Substitutions in a nanobody against an MpsC domain protein

The surface covered by the nanobody was mostly helical, with adjoining loops that included the start of the target chain. The target was a Na+-translocating membrane potential-generating system MpsC domain-containing protein from Nitrospirota, possibly a single domain of it.

Target sequence: MSSGRTKGDMEAAMRTAVIKFEQEFMGRGPDDVKAFIVRDQVLIRLKGVLTPAERQLAKTADGIDMVKRLRQNLIAQGRDKLCEQISQITGVKATALFTDIDAQIGERVIVFALEKDLEALVR

Starting nanobody: DVQLVESGGGLVQPGGSLRLSCAASGFTFNNNEMGWFRQAPGKEREFIGSILLLVDFTFYAVSEKGRFTISRDNSKNTLYLQMNSLRPEDTAVYYCAATEGYPLYDDFDYWGQGTLVTVSS

Folding the sequences together gives this model.
Amino acid sequence: MSSGRTKGDMEAAMRTAVIKFEQEFMGRGPDDVKAFIVRDQVLIRLKGVLTPAERQLAKTADGIDMVKRLRQNLIAQGRDKLCEQISQITGVKATALFTDIDAQIGERVIVFALEKDLEALVR
Amino acid sequence: DVQLVESGGGLVQPGGSLRLSCAASGFTFNNNEMGWFRQAPGKEREFIGSILLLVDFTFYAVSEKGRFTISRDNSKNTLYLQMNSLRPEDTAVYYCAATEGYPLYDDFDYWGQGTLVTVSS
Repeated sequence: MSSGRTKGDMEAAMRTAVIKFEQEFMGRGPDDVKAFIVRDQVLIRLKGVLTPAERQLAKTADGIDMVKRLRQNLIAQGRDKLCEQISQITGVKATALFTDIDAQIGERVIVFALEKDLEALVR
Repeated sequence: DVQLVESGGGLVQPGGSLRLSCAASGFTFNNNEMGWFRQAPGKEREFIGSILLLVDFTFYAVSEKGRFTISRDNSKNTLYLQMNSLRPEDTAVYYCAATEGYPLYDDFDYWGQGTLVTVSS
């Protein structure tokens, strides 16, 4: 008998994991996180990700670049941990992480590539 | 190698409470999923719930309505099942289970011997 994990259960677990990751690695939890399982990918959308200091810095072009570079370095340090967490939640190995941040609106997207079609497994 | 030992089973009256323990050894407690199952006589083994140890997130079977709570103590490598408001239909052998890999939609890799819970007047 399998664990009985639903798509919604996994999405909730992924939101929790990402919130904890952001708090630990970025110093602030996001205002909102949504997770979507789409075939062999997981899309995670984060809103309100910037600290107050980062929001002030992002008022200039140079500051925007500094925030993006900082965030890139921090996510690179935690990439393996976050992929491992997604793999544990879904039961499917996460093989790649793609991400970008828009420092002006304070939003980030993360896409995980999975080695199998997760939607087919949860049906 | 991996060993799971359940304890805490016994006879309890309807409406009572019981806490089961599962002592785990032989694997990294932080990288695994552990869960609780039960099997009543003549019935299929039933999933109760599980915890993803790395992300510290708990799943419960849809049929469980908040009477059972899964928790853990990493310093003791022990998983707990707190059962409240017990009913005669909760009478079963309760099993702890674990996996070291990514949990699939298949069964867990390791199982304890079980502990009997009897709910009876």

All structures were computed, and every statement about binding is a prediction drawn from them, not a measurement. Numbering runs sequentially along each chain, following no antibody scheme. Each round began from the parent, the best design up to then.

Round 1 changed F to Y at position 57, in CDR2. In this variant, predicted binding was stronger than in the starting design, which had no reliable docking position. Y57 lay against the target's helical A12, A13 and T16, although no hydrogen bond explained the benefit of its hydroxyl. The variant became the parent.

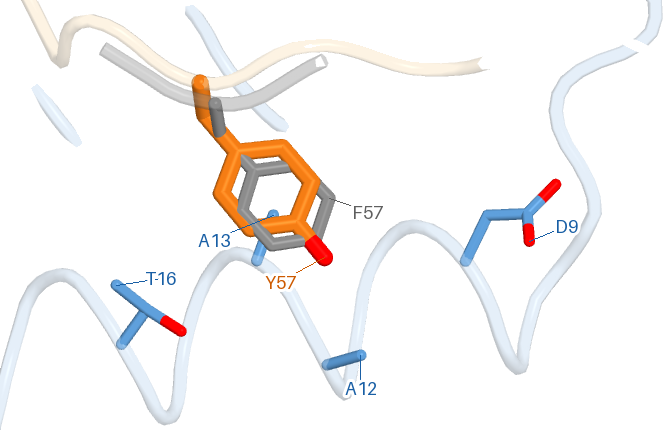
F to Y at position 57, with the old side chain gray, the new one orange and target D9, A12, A13 and T16 blue. Only one of the repeated predictions is pictured each time, with dashes for its possible hydrogen bonds; the text counts only contacts that most of the models share.

Round 2 changed L to H at position 52, in CDR2, which sharply lowered predicted affinity. L52 had rested against target Q88 and I89, whereas the variant could not be placed with confidence. A polar ring probably suited that spot poorly. L52 stayed.

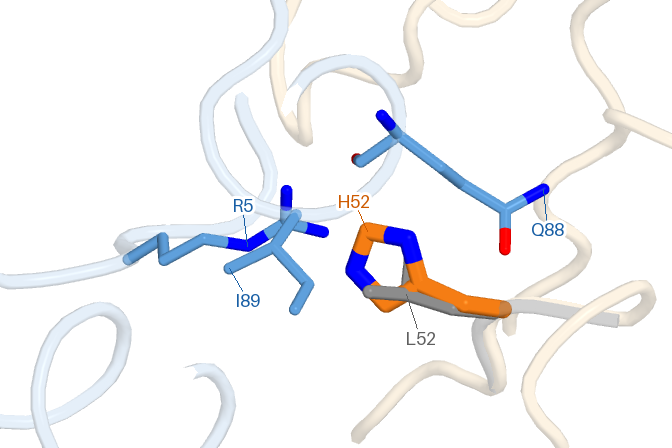
L to H at position 52, overlaid on the parent's pose near target R5, Q88 and I89.

Round 3 combined S to G at position 50, Y to W at 102 and Y to L at 105. Predicted binding went steeply downward, and no dependable pose emerged. In the parent, CDR2's S50 had grazed target R5. In CDR3, Y102 had hydrogen-bonded to target E84 and packed against E84, S87 and Q88, while Y105 met target L121 and V122. Losing the Y102 hydroxyl was a plausible but unisolated cause. The set was dropped.

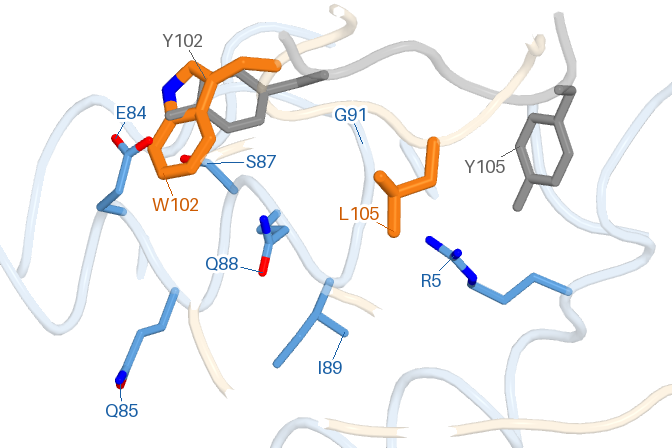
Y to W at 102 and Y to L at 105, overlaid on the parent's pose near target E84, S87 and Q88.

Round 4 changed N to S at position 31, in CDR1. Modelled binding was about as strong as the parent's. Both side chains only brushed target Q88, suggesting a peripheral position, and N31 remained.

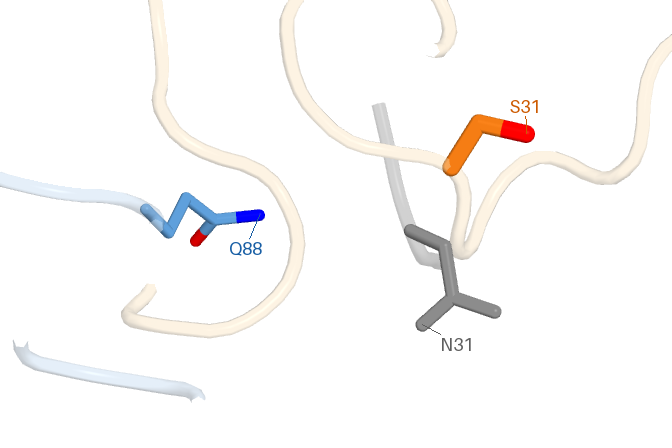
N to S at position 31, beside target Q88.

Round 5 changed P to H at position 103, in CDR3, which raised predicted affinity. Proline had skimmed target G91, and histidine skimmed R5 as well. Elsewhere, binder L104 gained packing against target M10, and binder F108 lost it against target S3. The benefit may have come from the loop resettling. H103 was carried forward.

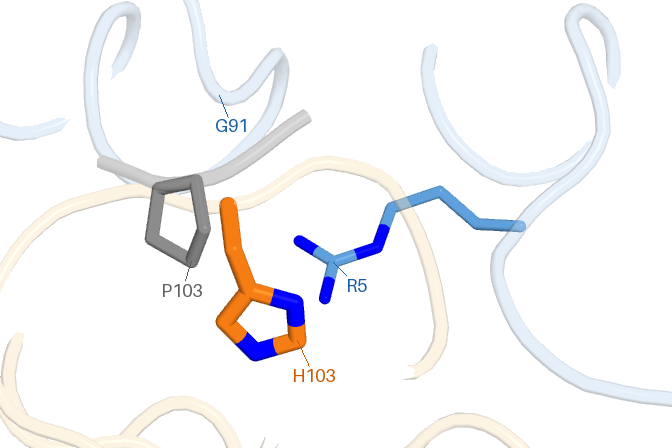
P to H at position 103, near target R5 and G91.

Round 6 combined L to I at position 54, Y to F at 57 and Y to R at 105. Computed binding moved downward. I54 packed against target Q85 and Q88 but lacked leucine's contact with E84 and backbone hydrogen bond to Q88. F57 lost target T16, and R105 gave up target G4 and L121, merely grazing S2. Binder V55 moved its backbone hydrogen bond from target Q88 to K20. No single substitution could be blamed, and none was kept.

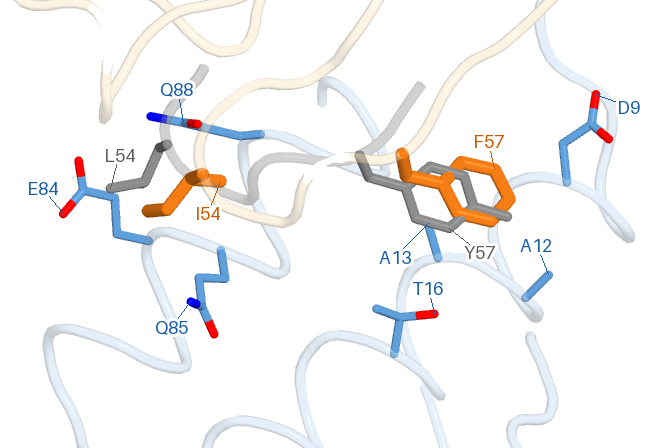
L to I at 54 and Y to F at 57, with target A12, A13, T16, E84, Q85 and Q88.

Round 7 changed D to E at position 106, in CDR3. The variant was expected to bind about as well as the parent, which was retained. Aspartate had hydrogen-bonded to target S3, while the longer glutamate scarcely reached target M1, so that bond seemed dispensable.

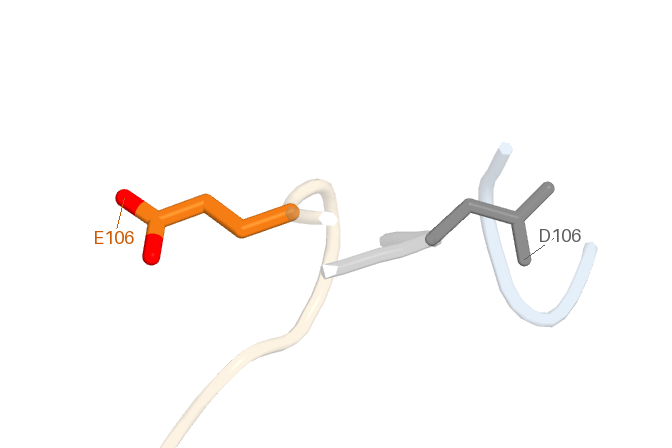
D to E at position 106, with the parent overlaid on the variant's pose.

Round 8 combined F to E at position 59, Y to F at 105 and D to N at 106. This greatly lowered predicted affinity and left the pose uncertain. CDR2's F59 had covered target R5, D9 and A13, while Y105 and D106 had hydrogen-bonded to target L121 and S3, respectively. Replacing a ring with a negative charge beside target D9 was the likeliest problem, though it was not tested alone. The parent stood.

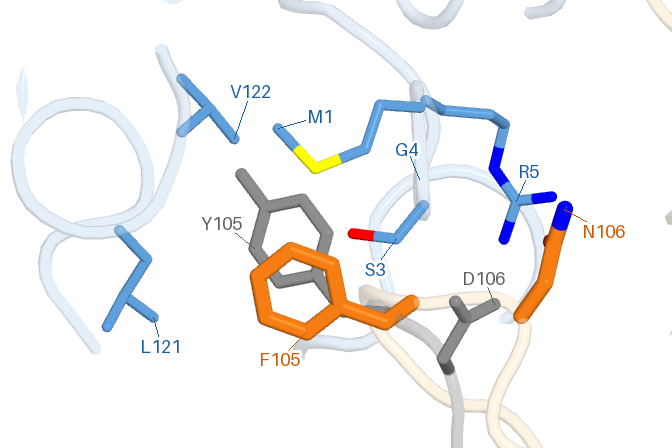
Y to F at 105 and D to N at 106, near target S3, G4, L121 and V122.

Round 9 changed Y to G at position 105. Predicted binding stayed roughly level. Tyrosine had packed against target G4 and hydrogen-bonded to the backbone of target L121; glycine only brushed S2 and S3. The ring apparently contributed little, but the parent kept it.

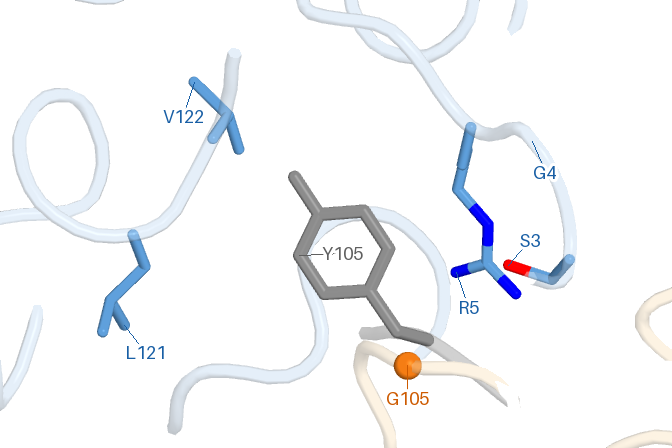
Y to G at position 105, near target S3, G4 and L121.

Round 10 changed L to N at position 52. Modelled binding was weaker than in the parent. Asparagine replaced packing against target Q88 and I89 with a hydrogen bond to Q88, while binder L54 and V55 lost their backbone bonds to that residue. The new polar contact apparently did not repay those losses, and L52 stayed.

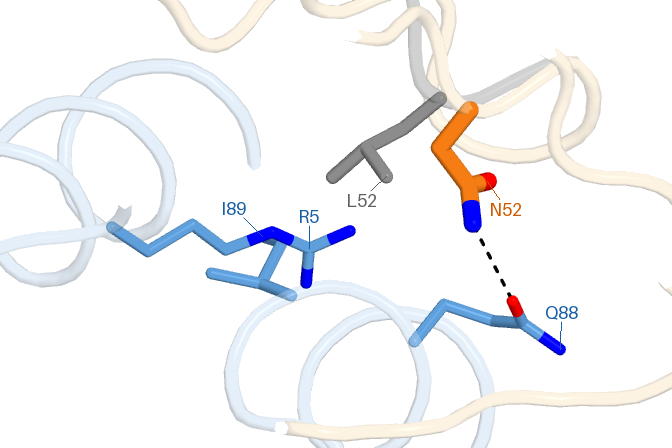
L to N at position 52, near target R5, Q88 and I89.

Round 11 changed Y to F at position 105, which left predicted affinity essentially unchanged. Without the hydroxyl, the ring packed against target L121 and V122 instead of hydrogen-bonding. The position again looked tolerant, and the parent was retained.

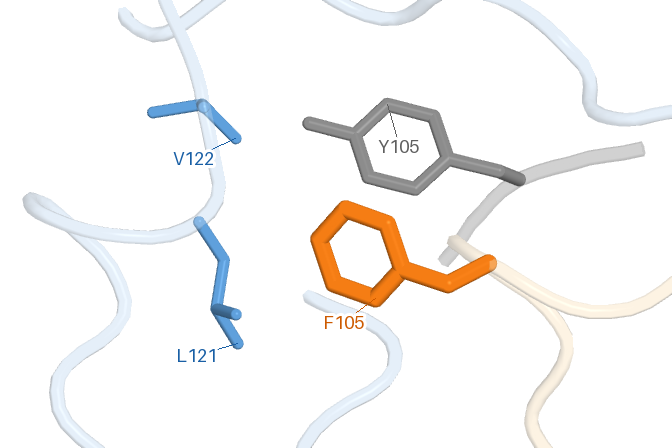
Y to F at position 105 near target L121 and V122, with the parent overlaid on the variant's pose.

Round 12 changed L to P at position 52. Predicted binding moved upward. Proline kept target Q88 but let go of I89. Binder L54 gained a backbone hydrogen bond to target Q85 and shifted packing from Q85 to Q88, and Y102 reached target K93. Against that, V55 lost its bond to target Q88, and Y57 left target T16. A compact, nonpolar ring may have held CDR2 in a favorable shape. P52 was carried forward.

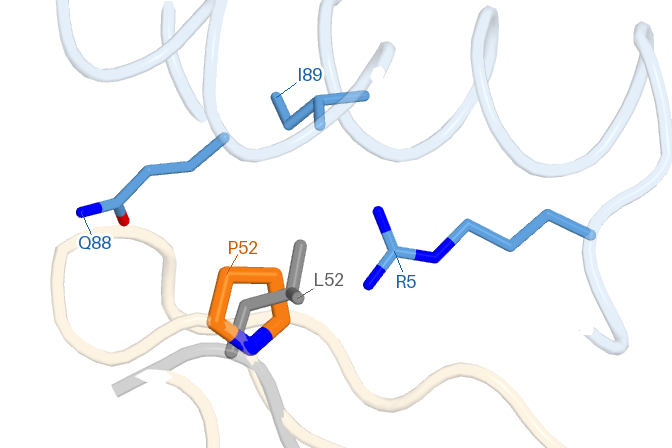
L to P at position 52, near target R5, Q88 and I89.

Round 13 combined L to S at position 53, H to V at 103 and Y to N at 105. Computed binding was stronger than the parent's. Where L53 had grazed target Q88, S53 hydrogen-bonded to it through both backbone and side chain. V103 still skimmed target R5 and G91, N105 made no lasting contact, and L54 regained packing against target Q85. Serine offered the clearest explanation, but its effect was not isolated. All three were kept.

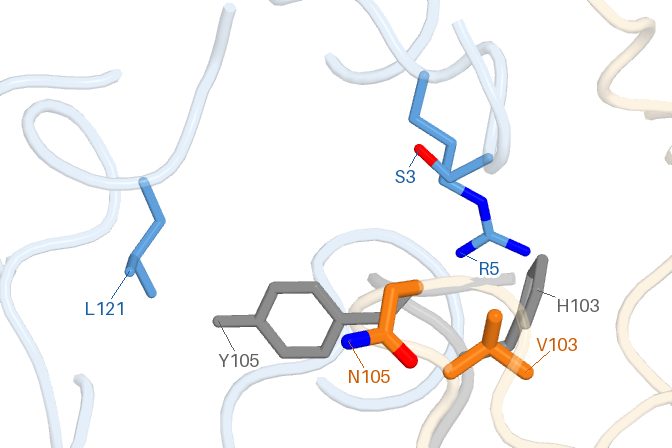
H to V at 103 and Y to N at 105, near target S3, R5 and L121.

Round 14 changed N to S at position 30, in CDR1, which lowered predicted affinity. Neither residue touched the target steadily, so the effect was presumably indirect: binder N32 lost packing against target Q88, and L54 against target Q85. N30 stayed.

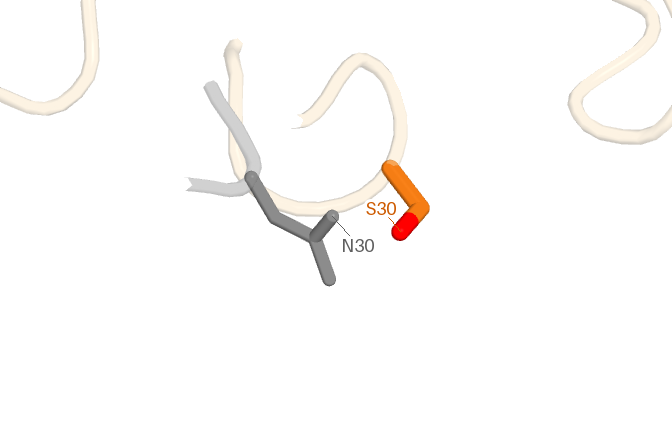
N to S at position 30, with the parent overlaid on the variant's pose.

Round 15 combined Y to F at position 57, V to P at 103 and D to L at 106. Predicted binding went downward. F57 kept target D9, A12 and A13, P103 lost a faint touch on target G91, and L106 packed against target S3, which aspartate had only brushed. These contacts did not explain the decline. The set was dropped.

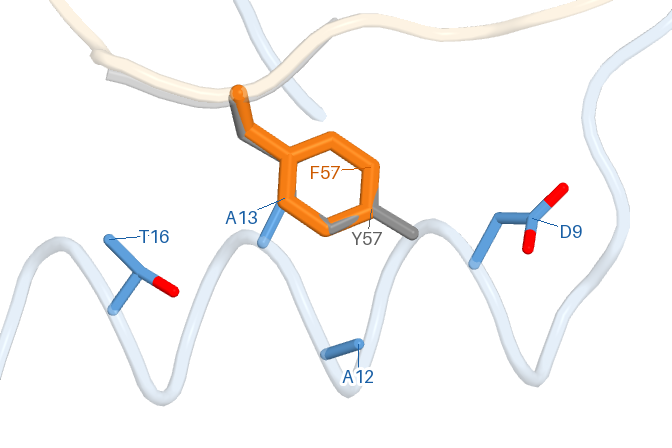
Y to F at position 57, near target D9, A12, A13 and T16.

The best design came from round 13 and carried P52, S53, Y57, V103 and N105. Its modelled interface was confident, and its predicted binding was far better than at the start.

Final sequence: DVQLVESGGGLVQPGGSLRLSCAASGFTFNNNEMGWFRQAPGKEREFIGSIPSLVDYTFYAVSEKGRFTISRDNSKNTLYLQMNSLRPEDTAVYYCAATEGYVLNDDFDYWGQGTLVTVSS

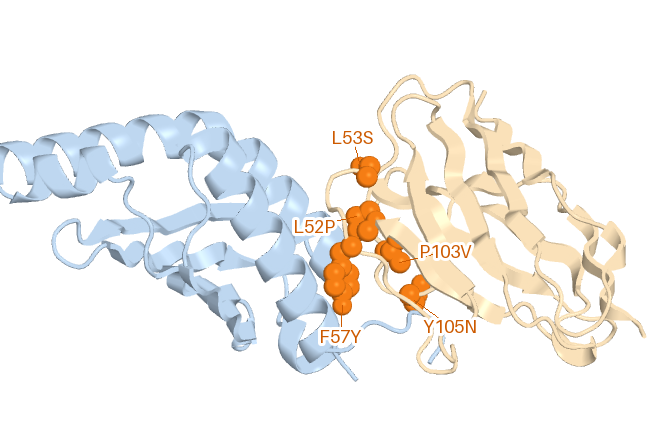
The final complex, with the target pale blue, the binder pale orange and side chains that differ from the start as orange spheres.

Overall, the predictions favored a binder that surrounds target Q88, with hydrogen bonds from N32, S53 and the L54 backbone, and a compact nonpolar residue at 52, where proline did best. They favored nonpolar L54 and V55 against target Q85, and aromatic Y57 and F59 over target D9 and A13. Binder Y102 supplied a ring and a hydrogen bond at target E84, acidic E33 paired with target R5, and framework F47 covered target S2 and S3. Binder positions 31, 105 and 106 tolerated the single substitutions tried. The predictions argued against polar H or N at 52 and serine at 30 and, less certainly because the substitutions came in groups, against an acid at 59 or tryptophan at 102.